# A nanobody against ribosome-binding factor A

A phenylalanine sits at the end of a strand in ribosome-binding factor A from Flavobacteriia, just before a loop of proline, asparagine, aspartate and lysine. This protein is our target, and the binder is a nanobody of 117 residues. All structures and outcomes here are model predictions, and experiments might show something different.

Target sequence: MDSNRQQKVGKLFQEELAEAFRKWASELFPGNLVSVTEVKVTPDLSIAKVFISIFPNDKKDEILQEINTQAPYFRGILSKGAAKNMRLTPELIFRLDPTLDEMDKIDRALSGKGNNPIL

Starting nanobody: QVQLVESGGGLVQPGGSLRLSCAASRSSSRIEAMGWYRQAPGKERESVASHLENGDTNYADSVKGRFTISRDNAKNTVYLQMNSLKPEDTAVYYCTTVTESGVAASWGQGTQVTVSS

Structure prediction before any mutation:
């Protein structure tokens, strides 16, 4: 269970990175929405795991590779913003959020004219 | 959770046109993108077109120049104008949304598009 501090830091990072990714993607990958669905920070605040959703998903691997290449850029945004008062800005680990694929399967089962049973 | 209703599918001859629409129910979350995917029998679902809130659009290479996506923000409705239809466009077409949290809100039931003589 994350502490209140971990949860607050995670939410602040999520909000700041979401804005950063929106601007970044509009310049480099126009027509692609890059979102941050969650940020989980380790208890010692040394690592932030950043879960990314990419829409549409046909270029997701290319975009994730470029995000990883530019990790220092995103870390720099945090160090000047949400992490400016932290002793060290956490290292960023980017992961694609698998929930989009799982929600697709669940939503198809649930969303057929609003009356699908759970199987 | 956003409910999605697709309509406008049907049977059309090659070279013909169809206009799909997808209405999203009201949501407390801001809808940042809407789009269309399709799935042909025996194939995986693939992206067709998307429309971001900022007006940017994206199209699959196979439909560029033939399909146009548009959005009516007041009605939370997205449209897909499909021109110069080919048999390869035969599929069930699904609408989806992405909210500000980055999670697709739901998928509709889909609308069948069949292009054949």
């Amino acid at each position: 269970m994350d502490s209140n501090r971990q949860q607050k830091v995670g939410k602040l990072f999520q909000e700041e990175l979401a804005e950063a990714f929106r601007k970044w993607a509009s310049e480099l990958f126009p027509g692609n929405l890059v979102s941050v669905t969650e940020v989980k920070v380790t208890p010692d605040l040394s690592i932030a795991k950043v879960f990314i959703s990419i829409f549409p998903n046909d270029k997701k691997d290319e975009i994730l590779q470029e995000i990883n290449t530019q990790a220092p850029y995103f870390r720099g945004i945090l160090s000047k913003g949400a992490a400016k008062n932290m002793r060290l800005t956490p290292e960023l680990i980017f992961r694609l959020d698998p929930t989009l694929d799982e929600m697709d399967k669940i939503d198809r089962a649930l969303s057929g004219k609003g009356n699908n049973p759970i199987l | 959770q956003v409910q999605l209703v697709e309509s406008g599918g049907g049977l059309v001859q090659p070279g013909g046109s169809l206009r799909l629409s997808c209405a999203a129910s009201r949501s407390s979350s801001r809808i940042e993108a809407m789009g269309w995917y399709r799935q042909a029998p025996g194939k995986e679902r693939e992206s067709v077109a998307s429309h971001l809130e900022n007006g940017d659009t994206n199209y699959a290479d196979s439909v560029k120049g033939r399909f146009t996506i548009s959005r009516d923000n007041a009605k939370n409705t997205v449209y897909l104008q499909m021109n110069s239809l080919k048999p390869e466009d035969t599929a069930v077409y699904y609408c989806t949304t992405v909210t500000e949290s980055g999670v697709a809100a739901s998928w509709g039931q889909g609308t069948q598009v069949t292009v054949s003589s």

Numbering runs sequentially along each chain, without an antibody scheme. Every substitution is in the binder, and each trial is made on the running best and compared with it. The starting design has no reliably predicted position on the target.

## The binder's CDR loops

Trial 1. If L52D and S101G are introduced, the predicted verdict is poorer binding. A CDR2 leucine becomes a charged aspartate, and CDR3 gains a flexible glycine. Neither design docks convincingly, so there are no contacts to explain the loss.

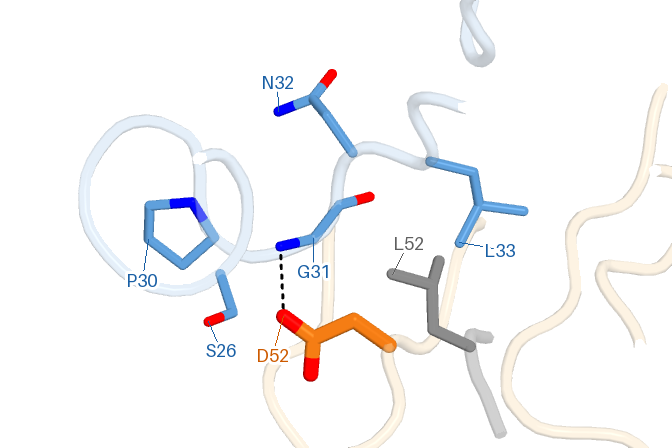
L52D near target Gly31, Asn32 and Leu33, with the old side chain gray, the new one orange and the target's residues blue. Each close-up shows one of several predicted models, with close polar atoms joined by dashes; a bond that most other predictions lack is treated as absent in the text.

Trial 2. The bottom line on E32Q with A33Q is weaker predicted binding. CDR1 loses a negative charge and trades a methyl group for a longer polar side chain, and the binder's placement remains uncertain.

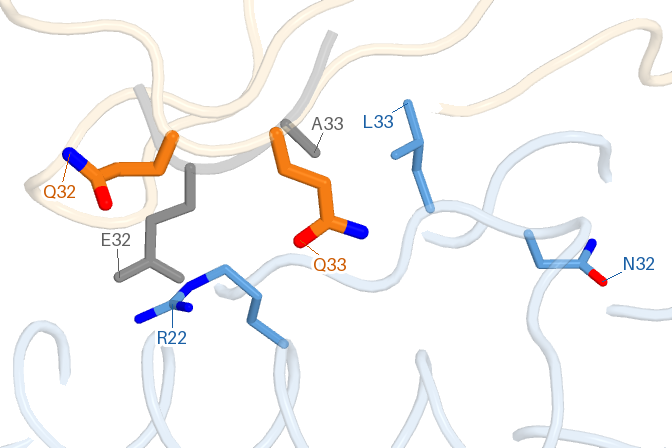
E32Q and A33Q near target Arg22, Asn32 and Leu33, with the old binder laid onto the new pose.

Trial 3. Incorporating S50I and A104M is expected to reduce affinity. Both add hydrophobic bulk, in CDR2 and CDR3 respectively, but the extra greasy surface yields no dependable complex.

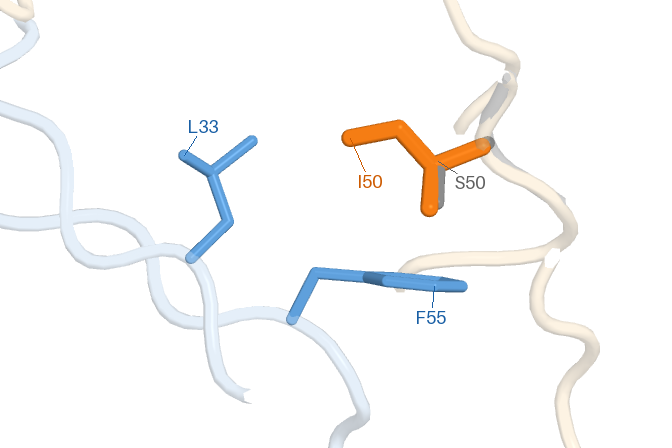
S50I near target Leu33 and Phe55, with the old binder laid onto the new pose.

Trial 4. Consider L52R, which worsens modelled binding. This time the CDR2 leucine is changed alone, to a long, positive side chain. The loss belongs to this substitution, though without a credible pose I cannot give a structural reason.

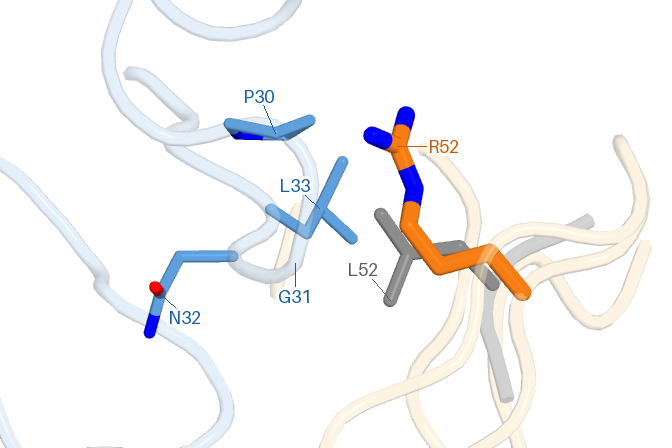
L52R near target Pro30, Gly31, Asn32 and Leu33.

Trial 5. Predicted affinity following S50R and T96I turns out lower. A small CDR2 serine becomes a large cation, and a CDR3 threonine swaps its hydroxyl for hydrocarbon. The binder still has no settled position.

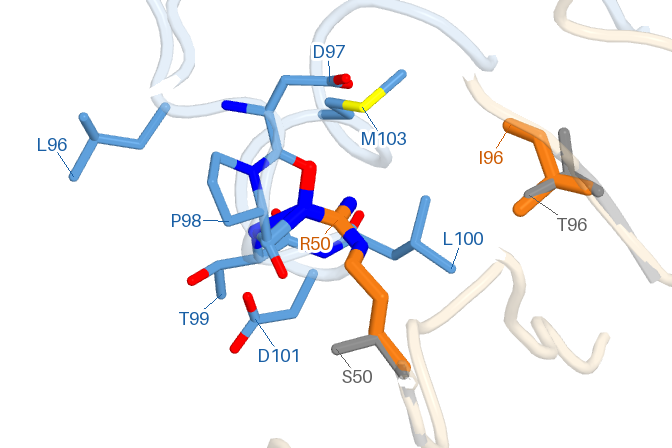
S50R and T96I near target Asp97, Leu100 and Met103, with the old binder laid onto the new pose.

Trial 6. In the model, A33F with V98L appears to compromise binding. These enlarge nonpolar side chains in CDR1 and CDR3, again without a trustworthy interface to interpret.

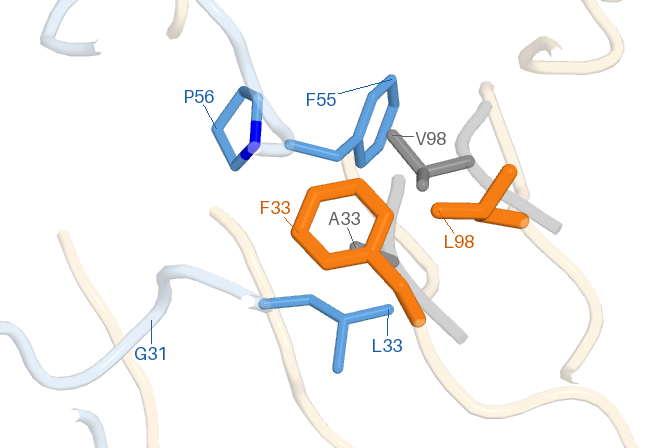
A33F and V98L near target Gly31, Leu33, Phe55 and Pro56.

Trial 7. If L52F and T96S go in, the computed verdict is impairment. CDR2 gains an aromatic ring, while the CDR3 threonine loses its methyl. Docking stays too uncertain to say why this hurts.

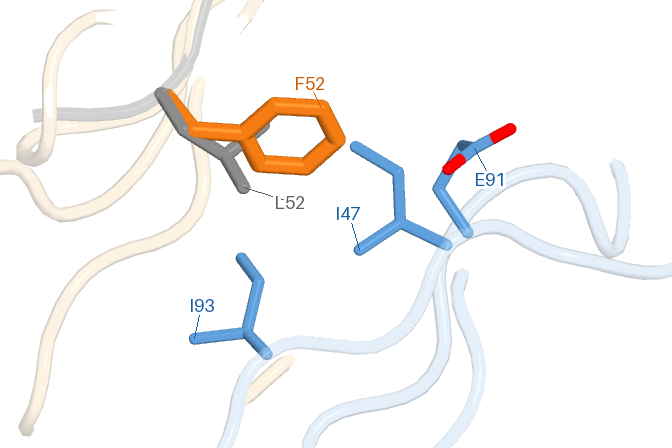
L52F near target Ile47, Glu91 and Ile93, with the old binder laid onto the new pose.

Trial 8. For D56N with G102N, the bottom line is poorer predicted binding. Asparagine replaces an acid in CDR2 and a glycine in CDR3, with no reliable pose resulting. The starting design is still the running best.

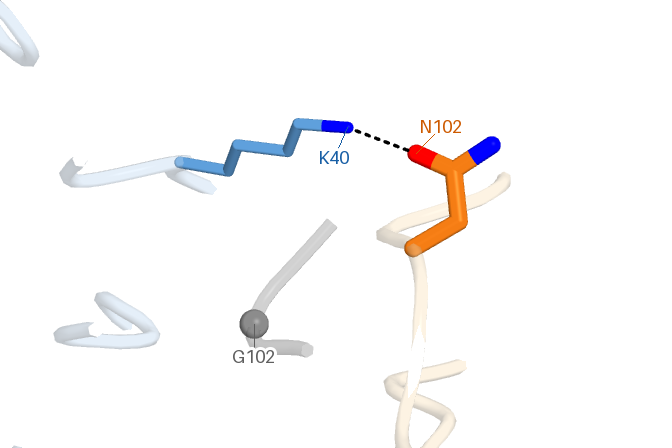
G102N near target Lys40, with the old binder laid onto the new pose.

## The target's loops and the surface around Phe55

Trial 9. Incorporating N58K and V103G is predicted to boost affinity. We now have a credible pose. Binder Lys58, in CDR2, lies against target Gly31, hydrogen-bonds to Asn32 and forms a salt bridge with Asp58, though it also comes close to the positive target Lys59. Lysine suits this spot, with a hydrocarbon stem to rest on one loop and a charged tip to reach the other.

In CDR3, binder Gly103 makes a backbone hydrogen bond to target Ser53, perhaps because removing the valine lets the main chain approach. Either substitution could be responsible for the gain, and both enter the running best.

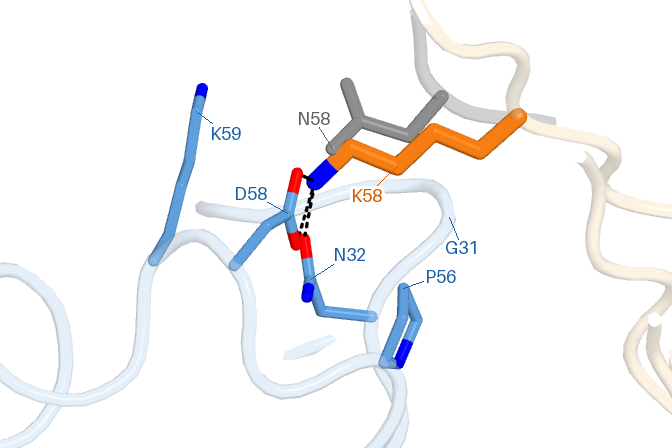
N58K near target Gly31, Asn32, Pro56, Asp58 and Lys59.

Trial 10. Consider A105Q, which improves modelled binding. This CDR3 position rests against target Leu100, in a helix, both as alanine and as glutamine. The longer side chain may offer more packing surface while its amide stays solvated, but the partner is unchanged, so the contacts do not really explain the gain. Binder Gln105 is carried forward.

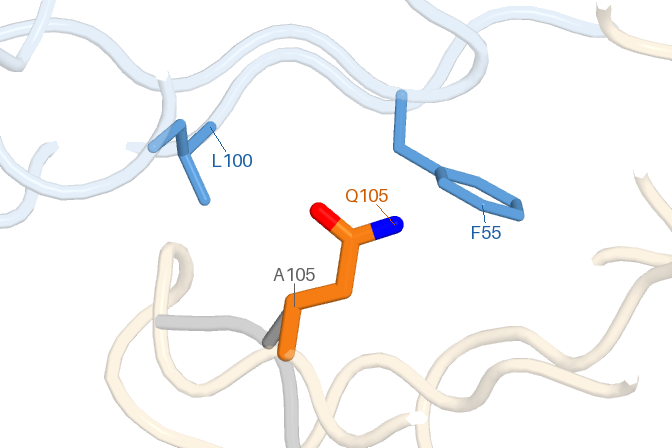
A105Q near target Phe55 and Leu100.

Trial 11. Computed affinity following L52W and T96S turns out much lower. In the running best, binder Leu52 fits against target Gly31, Asn32 and Phe55, and binder Thr96 also touches Phe55. The variant no longer docks reliably. Tryptophan may be too large for the space, or serine too small to support the ring. Aspartate, arginine and phenylalanine at binder position 52 also came in losing designs, which suggests a preference for a medium-sized aliphatic residue, although those trials lacked a dependable pose.

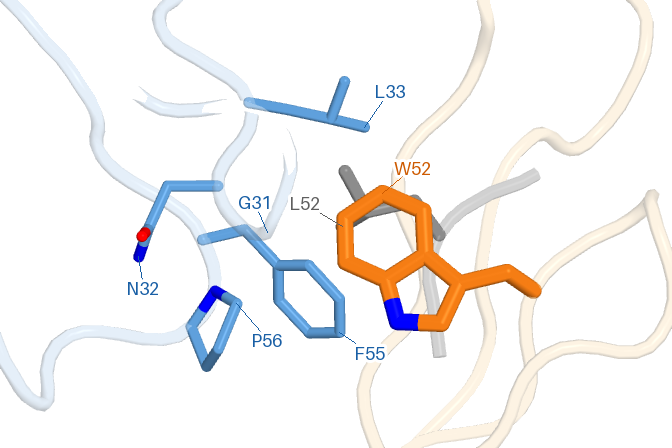
L52W near target Gly31, Asn32, Leu33, Phe55 and Pro56.

## The target's strand surface and Arg22

Trial 12. In the model, G102N appears to be about neutral for binding. Binder Gly102 only grazes target Ser35 and Thr37, and the asparagine brushes Gln14, Val36 and Thr37 just as lightly. This part of CDR3 seems peripheral, with room for a side chain but little for it to do. The running best is unchanged.

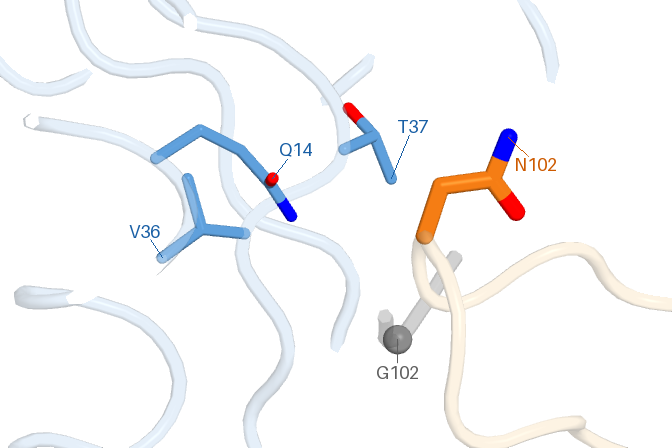
G102N near target Gln14, Val36 and Thr37, with the old binder laid onto the new pose.

Trial 13. If E32F and G102S are introduced, the predicted verdict is improvement. Binder Glu32, in CDR1, forms a salt bridge with Arg22 on a target helix. The phenylalanine gives that up and instead packs against both Arg22 and target Leu33, while binder Ser102 just skims target Thr37.

An exposed salt bridge often earns little because water competes for both charges, whereas a ring can cover an arginine and a neighbouring leucine together. I suspect the phenylalanine matters more, but it is not tested alone and the pose shifts too. Both substitutions are kept.

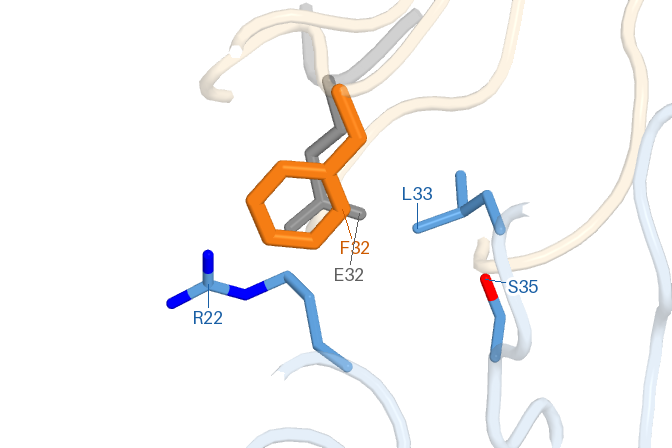
E32F near target Arg22, Leu33 and Ser35.

Trial 14. The bottom line on E100S with A104R is stronger predicted binding. Binder position 100 has no persistent target contact as either glutamate or serine. Binder Ala104 makes only glancing contact with target Thr37 and Ser53, but the arginine lies along Thr37 and reaches target Asp97 to form a salt bridge. That is the visible gain, though removing a negative charge from CDR3 could also help near an acidic surface. The pair joins the running best.

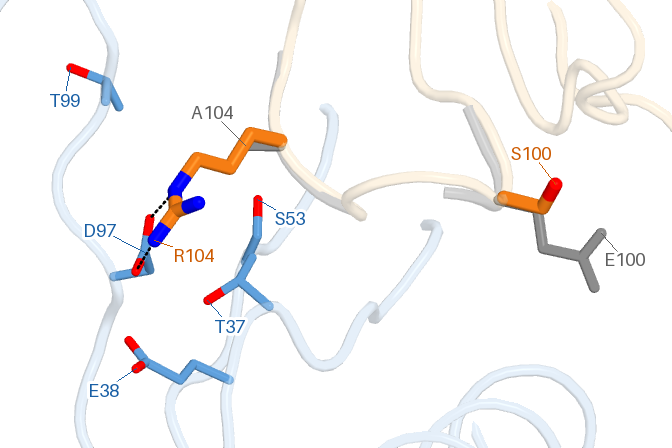
E100S and A104R near target Thr37, Glu38, Ser53 and Asp97.

Trial 15. Incorporating R104P is expected to reduce affinity sharply. The packing on target Thr37 and the salt bridge to Asp97 both go, and the proline finds no steady partner. Over in CDR1, binder Phe32 also loses target Leu33. This single substitution supports a role for the arginine, but proline restricts the backbone and removes its amide hydrogen, so some of the damage may come from a reshaped CDR3.

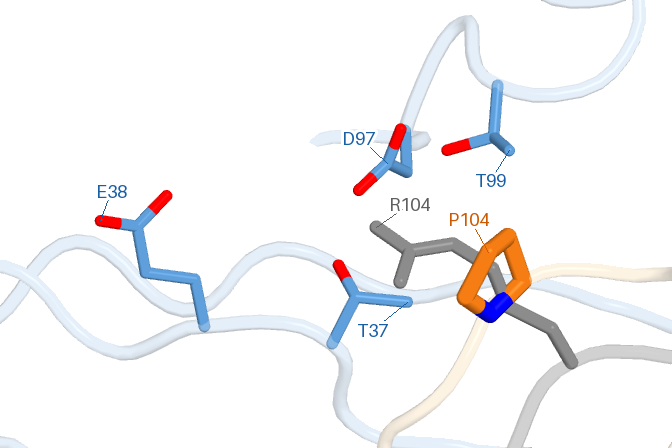
R104P near target Thr37, Glu38, Asp97 and Thr99.

## CDR2 and the two ends of CDR3

Trial 16. Consider K58G with T96Q, which greatly worsens modelled binding. Binder Gly58 keeps only a faint touch on target Gly31, without the lysine's bonds to Asn32 and Asp58. Binder Gln96 still meets target Phe55, as the threonine does. The pose shifts, and binder Phe32 comes away from target Arg22 and Leu33. Like charges are separated too, with the lysine gone from beside target Lys59 and binder Arg30 no longer near Arg22, but any relief is evidently outweighed.

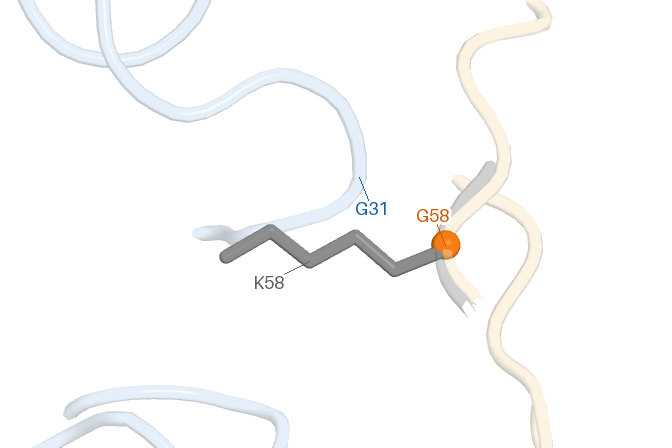
K58G near target Gly31, with the old binder laid onto the new pose.

Trial 17. Predicted affinity following S50E and K58Q turns out far lower. Binder Ser50 sits against target Phe55 and Pro56, where a larger, charged glutamate is plausibly hard to bury. Glutamine at binder position 58 can still make hydrogen bonds but cannot form a salt bridge with target Asp58. The variant has no reliable pose, so these remain inferences from the running best.

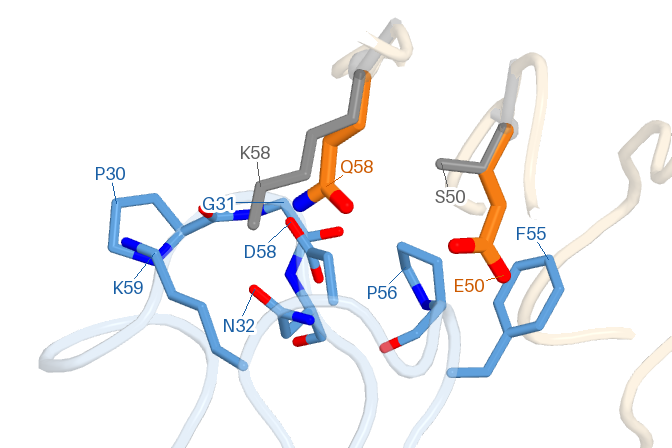
S50E and K58Q near target Asn32, Phe55, Pro56 and Asp58, with the variant laid onto the earlier design's pose.

Trial 18. In the model, T96I with V98L appears to compromise binding severely. Both CDR3 positions still contact target Phe55, but binder Leu98 lacks the valine's contact with target Leu33. The pose moves, binder Phe32 loses Leu33 as well, and binder Arg104 leaves target Thr37 and Asp97. My reading is that extra bulk over the ring displaces the binder, even though the new side chains are suitably hydrophobic.

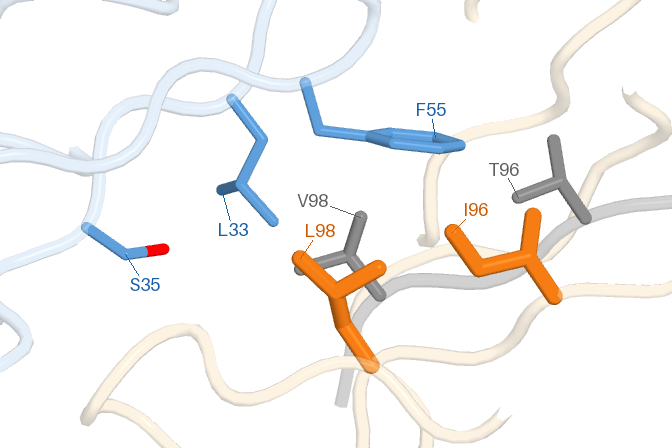
T96I and V98L near target Leu33, Ser35 and Phe55.

Trial 19. If K58S and Q105I are introduced, the computed verdict is a large impairment. Binder Ser58 merely brushes target Gly31 and Pro56, and the hydrogen bond and salt bridge are gone. Binder Gln105 by now rests on target Phe55, and the isoleucine does too. Elsewhere in CDR2, binder Leu52 loses target Phe55 and binder Asp56 stops packing on target Gly31. This suggests that the lysine helps seat the whole loop, although the isoleucine may share the blame.

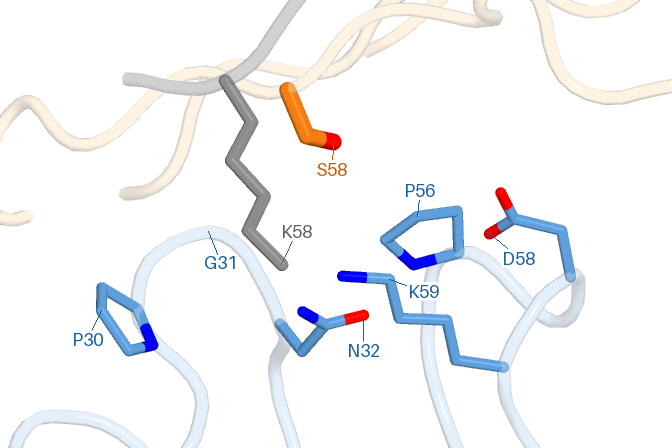
K58S near target Gly31, Asn32, Pro56, Asp58 and Lys59.

## The whole interface

The overall best is the design from trial 14, carrying E32F, N58K, E100S, G102S, V103G, A104R and A105Q. Its predicted binding is far better than that of the start, and its interface is modelled with moderate confidence.

Final nanobody: QVQLVESGGGLVQPGGSLRLSCAASRSSSRIFAMGWYRQAPGKERESVASHLENGDTKYADSVKGRFTISRDNAKNTVYLQMNSLKPEDTAVYYCTTVTSSSGRQSWGQGTQVTVSS

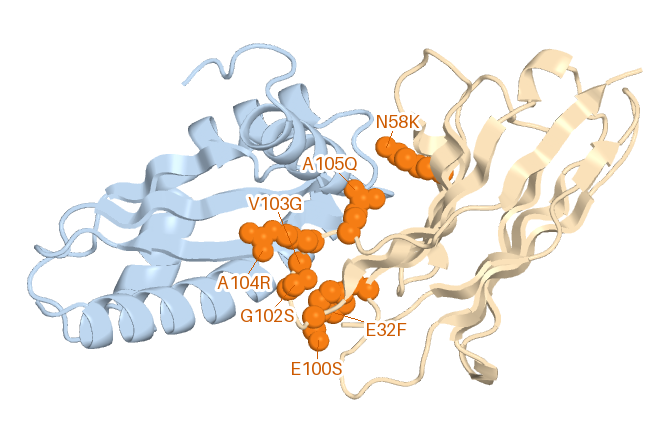
The final complex, with the target pale blue, the binder pale orange and the side chains that differ from the start as orange spheres.

The predictions favor a binder that surrounds target Phe55 with mostly modest side chains: Ala33, Ser50, Leu52, Thr96, Val98 and Gln105. The framework contributes too, with binder Tyr37 packing on Phe55 and hydrogen-bonding to target Asn57, and binder Trp107 resting on target Leu100.

Around that centre, they favor an aromatic ring at binder position 32 to cover target Arg22 and Leu33, and long, positive side chains at positions 58 and 104 to reach target Asp58 and Asp97 respectively. Binder Asp56 adds a hydrogen bond to the backbone of target Gly31. Glycine at binder position 103 may help the backbone approach, while positions 100 and 102 make little contact.

The predictions argue against extra bulk or charge at binder positions 50 and 52, enlarging 96 and 98 together, proline at 104, and shorter neutral residues at 58. Most of that evidence comes from paired substitutions, but it points consistently toward a close, uncrowded fit around target Phe55, with the long charged side chains at its edges.